User: A tyrosine on one helix stands out in this site on IscX, an Fe-S assembly protein from a Rhodospirillaceae bacterium. How does my 91-residue minibinder meet it?

Target: MDWEDYDAIGVALAETFPNANHLTISEGDLVRLVLSLPGFTGGTEPDRRALAAVSYAWIAAVEGPDDSSPYESKA

Starting binder: SSLREAEAEKIIVKMVLSMLKLNPDNMEKIVSFLEDMFGPDSEYVKPLRKAKDEGNEHEFAKAVAELVVEGGEDAIVELILYLMSLAEEQQ

The predicted pose of the binder on its target:
Amino acid sequence: MDWEDYDAIGVALAETFPNANHLTISEGDLVRLVLSLPGFTGGTEPDRRALAAVSYAWIAAVEGPDDSSPYESKA
Amino acid sequence: SSLREAEAEKIIVKMVLSMLKLNPDNMEKIVSFLEDMFGPDSEYVKPLRKAKDEGNEHEFAKAVAELVVEGGEDAIVELILYLMSLAEEQQ
Repeated sequence: MDWEDYDAIGVALAETFPNANHLTISEGDLVRLVLSLPGFTGGTEPDRRALAAVSYAWIAAVEGPDDSSPYESKA
Repeated sequence: SSLREAEAEKIIVKMVLSMLKLNPDNMEKIVSFLEDMFGPDSEYVKPLRKAKDEGNEHEFAKAVAELVVEGGEDAIVELILYLMSLAEEQQ
């Protein structure tokens, strides 16, 4: 998983760091969290547009439309 | 298509409101940033400064979101990057 996989990263952040502040995270802290994800293989210096896309995708994964399954499973 | 724009507006409203809770001075910083992007005399940015002067945080966040969604993906990206830089400075 690399910086270009911003949707997958967003989901992984939502699952891995449910208590992190996805709405006010700094650039440095966002990079730090992504580098810690299992299976992440990207470099330490992401393109800035990729960072913005990751931030957006993370917020979307946490705040997303209320289109929940009847099961509401996190599995 | 238009459903993605509605999602983007909701996301940006949440980001802006959270930044205002973090530091109320961020309201002026966001206005100044958008005035630089769109021009201070733009009809689109005047309502932002009005909402700021009135202290109406929710109307401010909605106006910011509507403005940058109308500005397109580049405006959305630049706002997100700017908000992260504010959070970086304020740690």

Expert: That is target Y56, touched by binder A8 and I11 from helix 1 and I80 from helix 5. All structures and outcomes here are computed predictions, with no assay behind them.

User: Would a binder with E to G at position 88 be preferred over the start?

Expert: Yes, it is predicted to bind better and becomes the incumbent, the design that mutations build on until another beats it. On helix 5, the glutamate rests against target S26, which glycine only grazes. Removing a negative charge near target E27 may help.

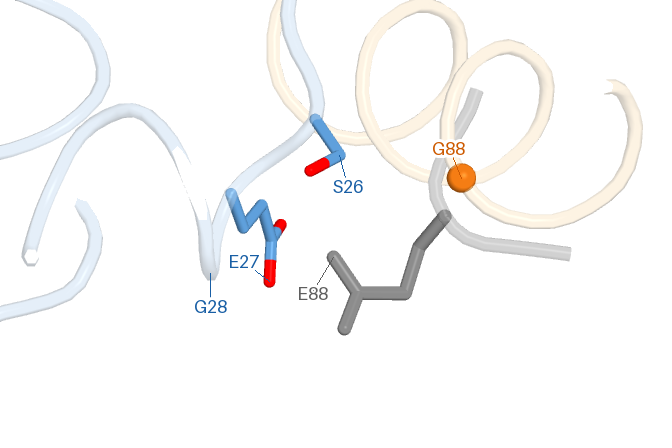
E to G at position 88 beside target S26, E27 and G28, with the old side chain gray, the new orange and the target blue. Dashes in these pictures mark polar contacts in a single prediction; some don't hold up in repeat predictions, and the text doesn't count them.

User: Does K to R at position 62 improve affinity?

Expert: No, predicted affinity is about equal, so the incumbent stays. Neither positive side chain keeps contact with the target from helix 4.

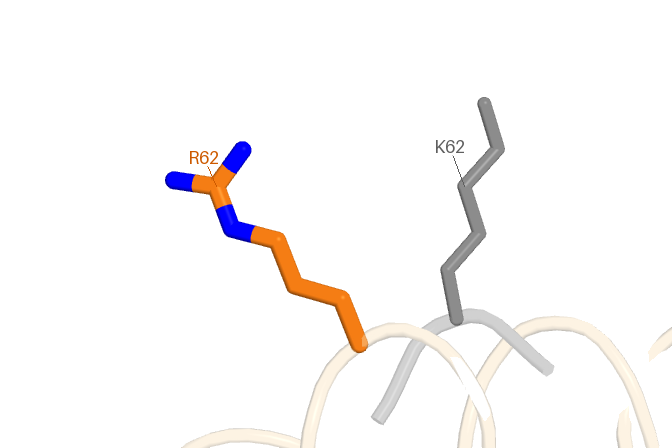
K to R at position 62, with no target residue close enough to draw.

User: Which way does binding move with E to M at position 7, I to A at 80 and G to R at 88?

Expert: Sharply downward in the prediction, with no reliable placement of the binder. In the incumbent, I80 lies against target A52 and Y56, while binder E7 and G88 only brush the target. Losing hydrophobic bulk at 80 is a plausible cause, though it is not isolated.

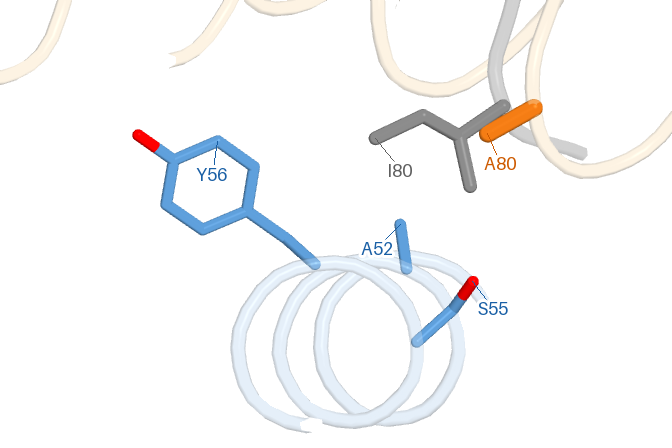
I to A at position 80, with target A52, S55 and Y56.

User: How would you classify I to F at position 11, M to V at 19 and Q to H at 91?

Expert: Predicted to be affinity-reducing. Binder F11 keeps target Y56, I59 and A60 and adds E63, but the shorter binder V19 only skims target T24, where methionine sits snugly. Binder H91 loses the glutamine's hydrogen bond to that threonine's backbone. A looser hold on this target loop may be the cost.

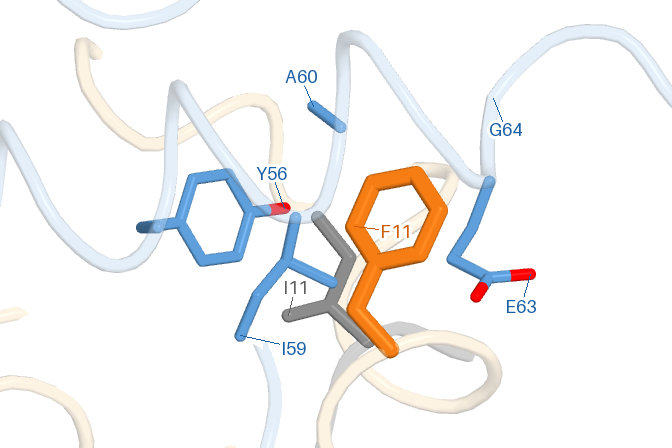
I to F at position 11, with target Y56, I59, A60, E63 and G64.

User: If built, would A to G at position 8 beat the incumbent?

Expert: Probably not; it is expected to fall short. Binder A8 presses against target Y56 and hydrogen-bonds to it through the backbone, whereas glycine hardly reaches it. The methyl group probably supports both the tyrosine ring and helix 1.

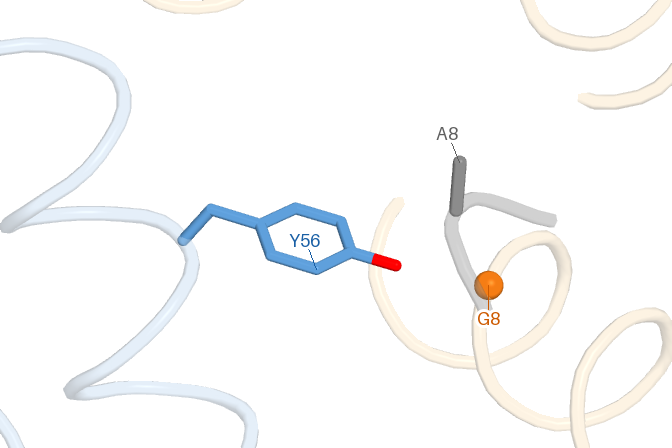
A to G at position 8, with target Y56.

User: After L to V at position 3, I to V at 11 and M to Y at 84, does binding go down?

Expert: Yes, predicted binding falls a long way. Binder position 3 loses target Y56, and 11 loses target A60. Binder M84 nestles among target S26, E27, L51 and S55, while its replacement meets target I25 and S55. The binder shifts, and its E73 loses a salt bridge to target R49. The rigid ring may fit poorly, but the mutations act together here.

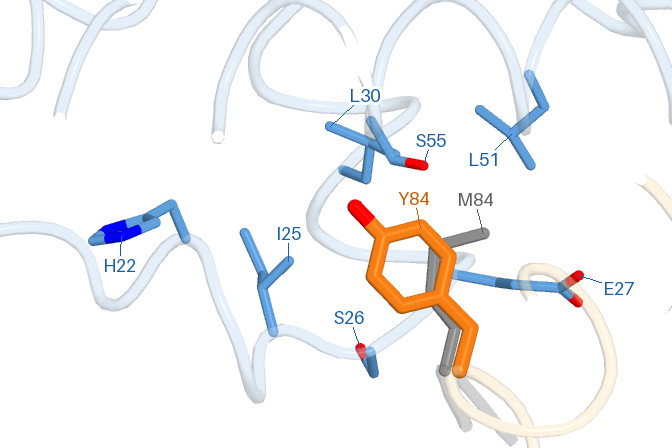
M to Y at position 84, with target H22, I25, S26, E27, L30, L51 and S55.

User: Would M to H at position 15, S to M at 18 and V to Y at 77 be preferred over the incumbent?

Expert: No, the incumbent is predicted to bind far better. Its M15 touches target I59, its S18 target L23, and its V77 target R49 and A52. Added polarity at 15 or bulk at 18 and 77 could disturb that fit, but the new complex is too uncertain to tell.

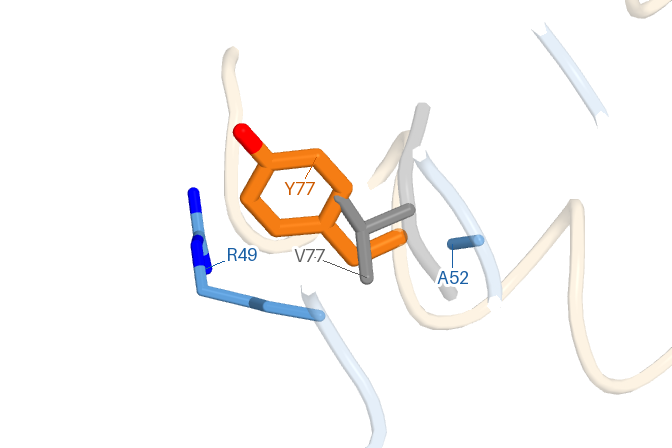
V to Y at position 77, overlaid on the earlier design's pose, with target R49 and A52.

User: Does A to R at position 6 give better affinity?

Expert: No, predicted affinity is far poorer, and no dependable binding arrangement emerges. Binder A6, on helix 1, has no lasting target contact, so the contacts do not explain this.

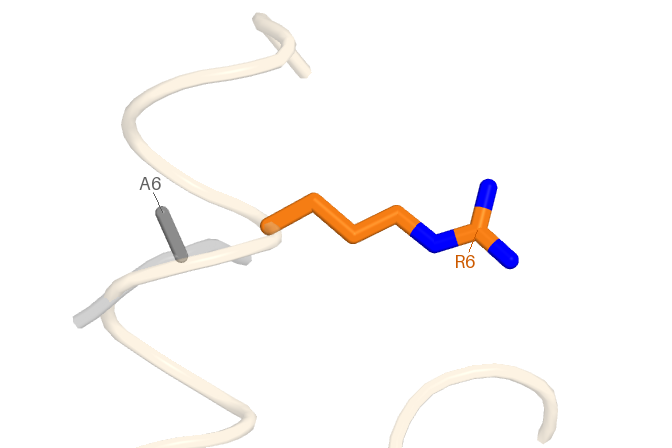
A to R at position 6, overlaid on the earlier design's pose, with no target residue close enough to draw.

User: Where does binding go with I to V at position 11, V to G at 13 and E to N at 66?

Expert: Upward, by prediction, making this the new incumbent. Binder V11 retains target Y56, I59 and A60, binder G13 newly grazes target Y71, and position 66 on helix 4 stays off the interface. Binder K10 gains hydrogen bonds to the backbone of target E63, G64 and D66. Smaller side chains may let helix 1 settle against this stretch, though no single mutation can be credited.

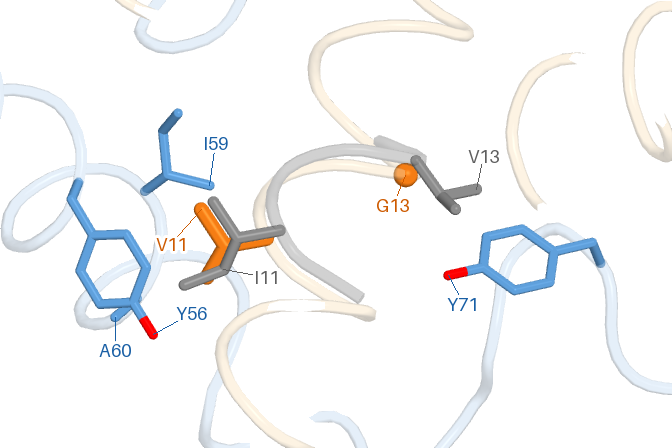
I to V at position 11 and V to G at 13, with target Y56, I59, A60 and Y71.

User: On this incumbent, is K to R at position 62 enhancing, reducing or neutral?

Expert: Neutral for predicted affinity, so lysine stays. Binder K62 now leans on target Y71, and so does arginine. Either long side chain seems able to lie along the ring.

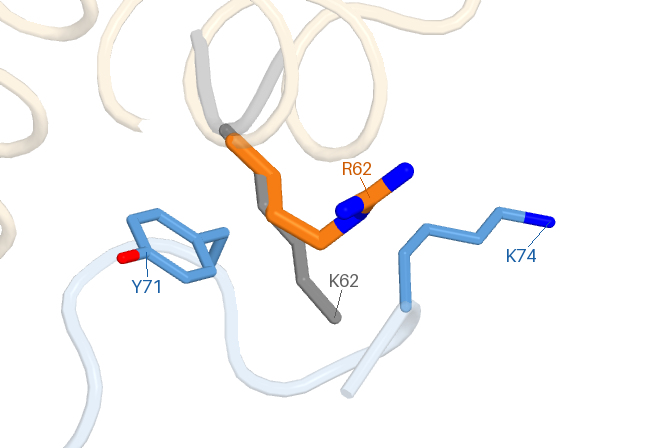
K to R at position 62, with target Y71 and K74.

User: Would a design with S to A at position 18, M to L at 19 and M to L at 84 beat the incumbent?

Expert: Probably not; it is expected to fall far short. Binder positions 18 and 19 keep target L23 and T24, but binder L84 trades target S26 and L51 for L30. Binder K10 and Q91 lose hydrogen bonds to the backbone of target G64 and T24, although binder L3 and K14 gain contacts. Branched leucine may not reach where flexible methionine does, but it is not tested alone.

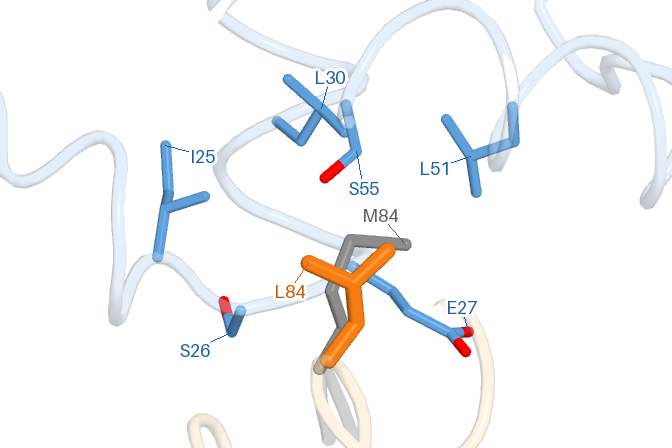
M to L at position 84, with target I25, S26, E27, L30, L51 and S55.

User: Does binding drop after E to K at position 5, A to R at 6 and S to D at 85?

Expert: No, modelled binding stays level, and the incumbent remains. None of these positions holds the target before or after, though binder K10 loses its bond to target G64. Arginine at 6 is tolerated here, so its effect apparently depends on the surrounding sequence.

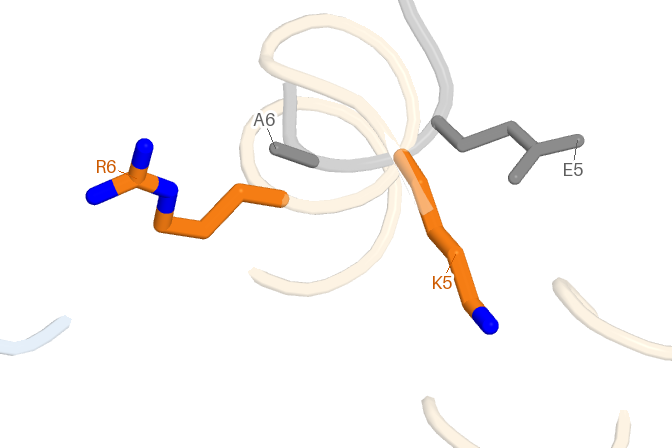
A to R at position 6 and E to K at 5, with no target residue close enough to draw.

User: Would H to R at position 58 be preferred?

Expert: No, neither is predicted to bind better, so histidine stays. Binder H58 on helix 4 already touches target Y71. Arginine adds a hydrogen bond to that residue's backbone and contact with target E72, perhaps offset by the cost of ordering a flexible side chain.

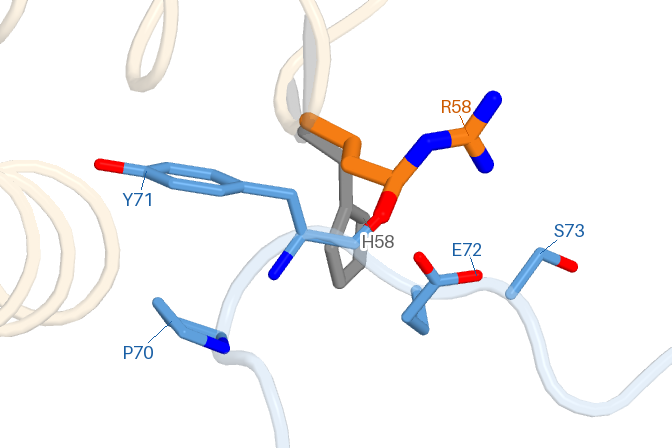
H to R at position 58, with target P70, Y71, E72 and S73.

User: Does E to L at position 7 raise affinity?

Expert: No, computed affinity is about equal, and glutamate is kept. Binder E7 touches and hydrogen-bonds to target Y56, while leucine rests on target A60. A hydrophobic contact seems to make up for a polar one.

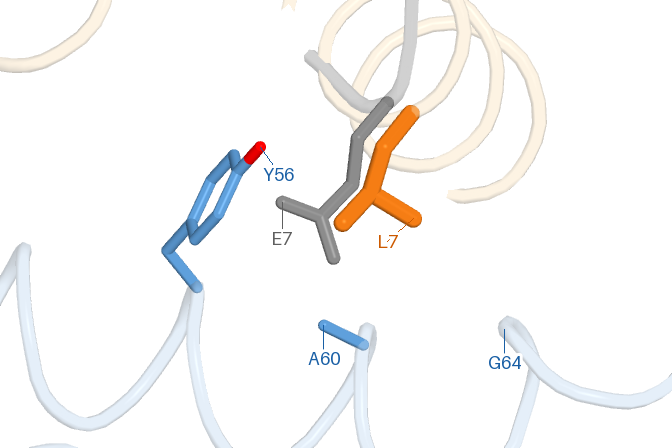
E to L at position 7, with target Y56, A60 and G64.

User: Which direction does binding take with M to Y at position 84 alone?

Expert: Steeply downward, as modelled. The tyrosine hydrogen-bonds to target S55 and the backbone of target H22, and touches target I25 and L30, but gives up target S26, E27 and L51. The loss belongs to this one mutation, suggesting that new hydrogen bonds cannot replace methionine's slender fit.

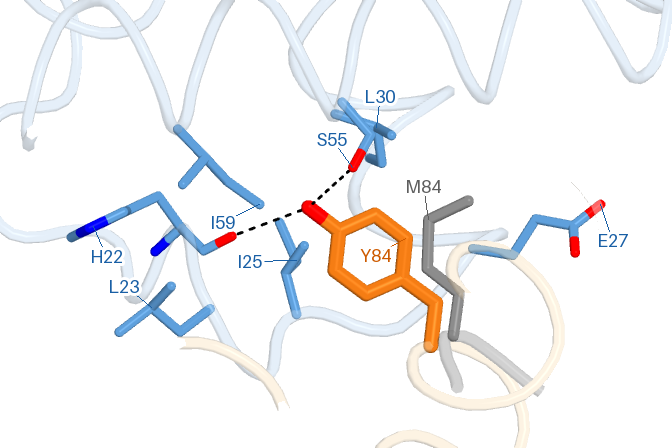
M to Y at position 84, with target H22, L23, I25, E27, L30, S55 and I59.

User: After M to Q at position 19, does binding go down?

Expert: Yes, predicted binding declines. Binder M19 lies against target T24, while glutamine only brushes target L23 and T24. Binder Q91 loses its bond to that threonine's backbone, although binder K14 picks up target L23. The spot seems to suit a nonpolar side chain with enough reach.

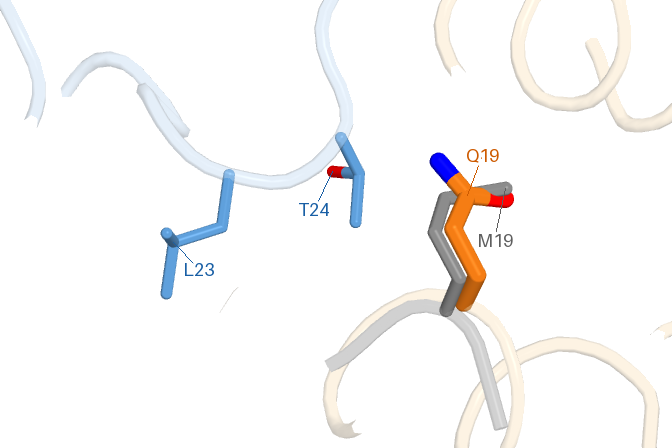
M to Q at position 19, with target L23 and T24.

User: Which design is best overall, and what does this target want?

Expert: The best carries I to V at position 11, V to G at 13, E to N at 66 and E to G at 88. It is predicted to bind far better than the start, with a confidently modelled interface.

Final binder: SSLREAEAEKVIGKMVLSMLKLNPDNMEKIVSFLEDMFGPDSEYVKPLRKAKDEGNEHEFAKAVANLVVEGGEDAIVELILYLMSLAGEQQ

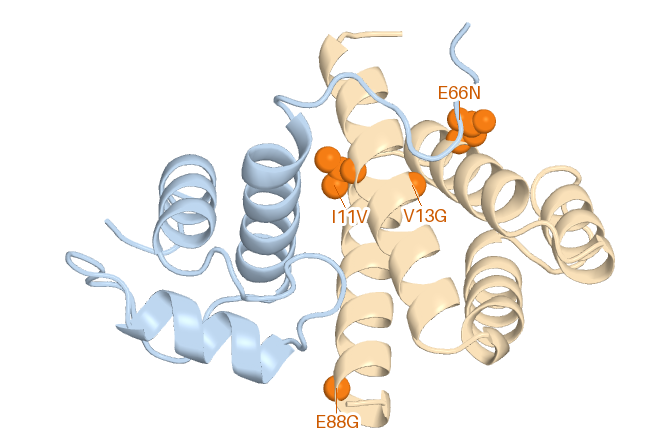
The final complex, with the target pale blue, the binder pale orange and side chains that differ from the start as orange spheres.

On helix 1, the predictions favor compact nonpolar residues, binder A8 against target Y56 and binder V11 across target Y56, I59 and A60. Binder M15 and M19 reach target I59 and T24. Binder K10 bonds to the target backbone, and binder K14 forms a salt bridge with target E63.

On helix 5, they favor flexible methionine at 84 and glycine over glutamate at 88. Hydrophobic binder V77, I80 and L81 surround target A52, while acidic binder E73 and D74 pair with target R49, and binder E78 with target R48, though none of these is varied alone. Elsewhere, binder positions 7, 58 and 62 tolerate the swaps tried singly. The predictions argue against tyrosine at 84, glycine at 8 and glutamine at 19, and, less certainly because other mutations accompany them, against leucine at 84, alanine at 80 and a bulky ring at 77.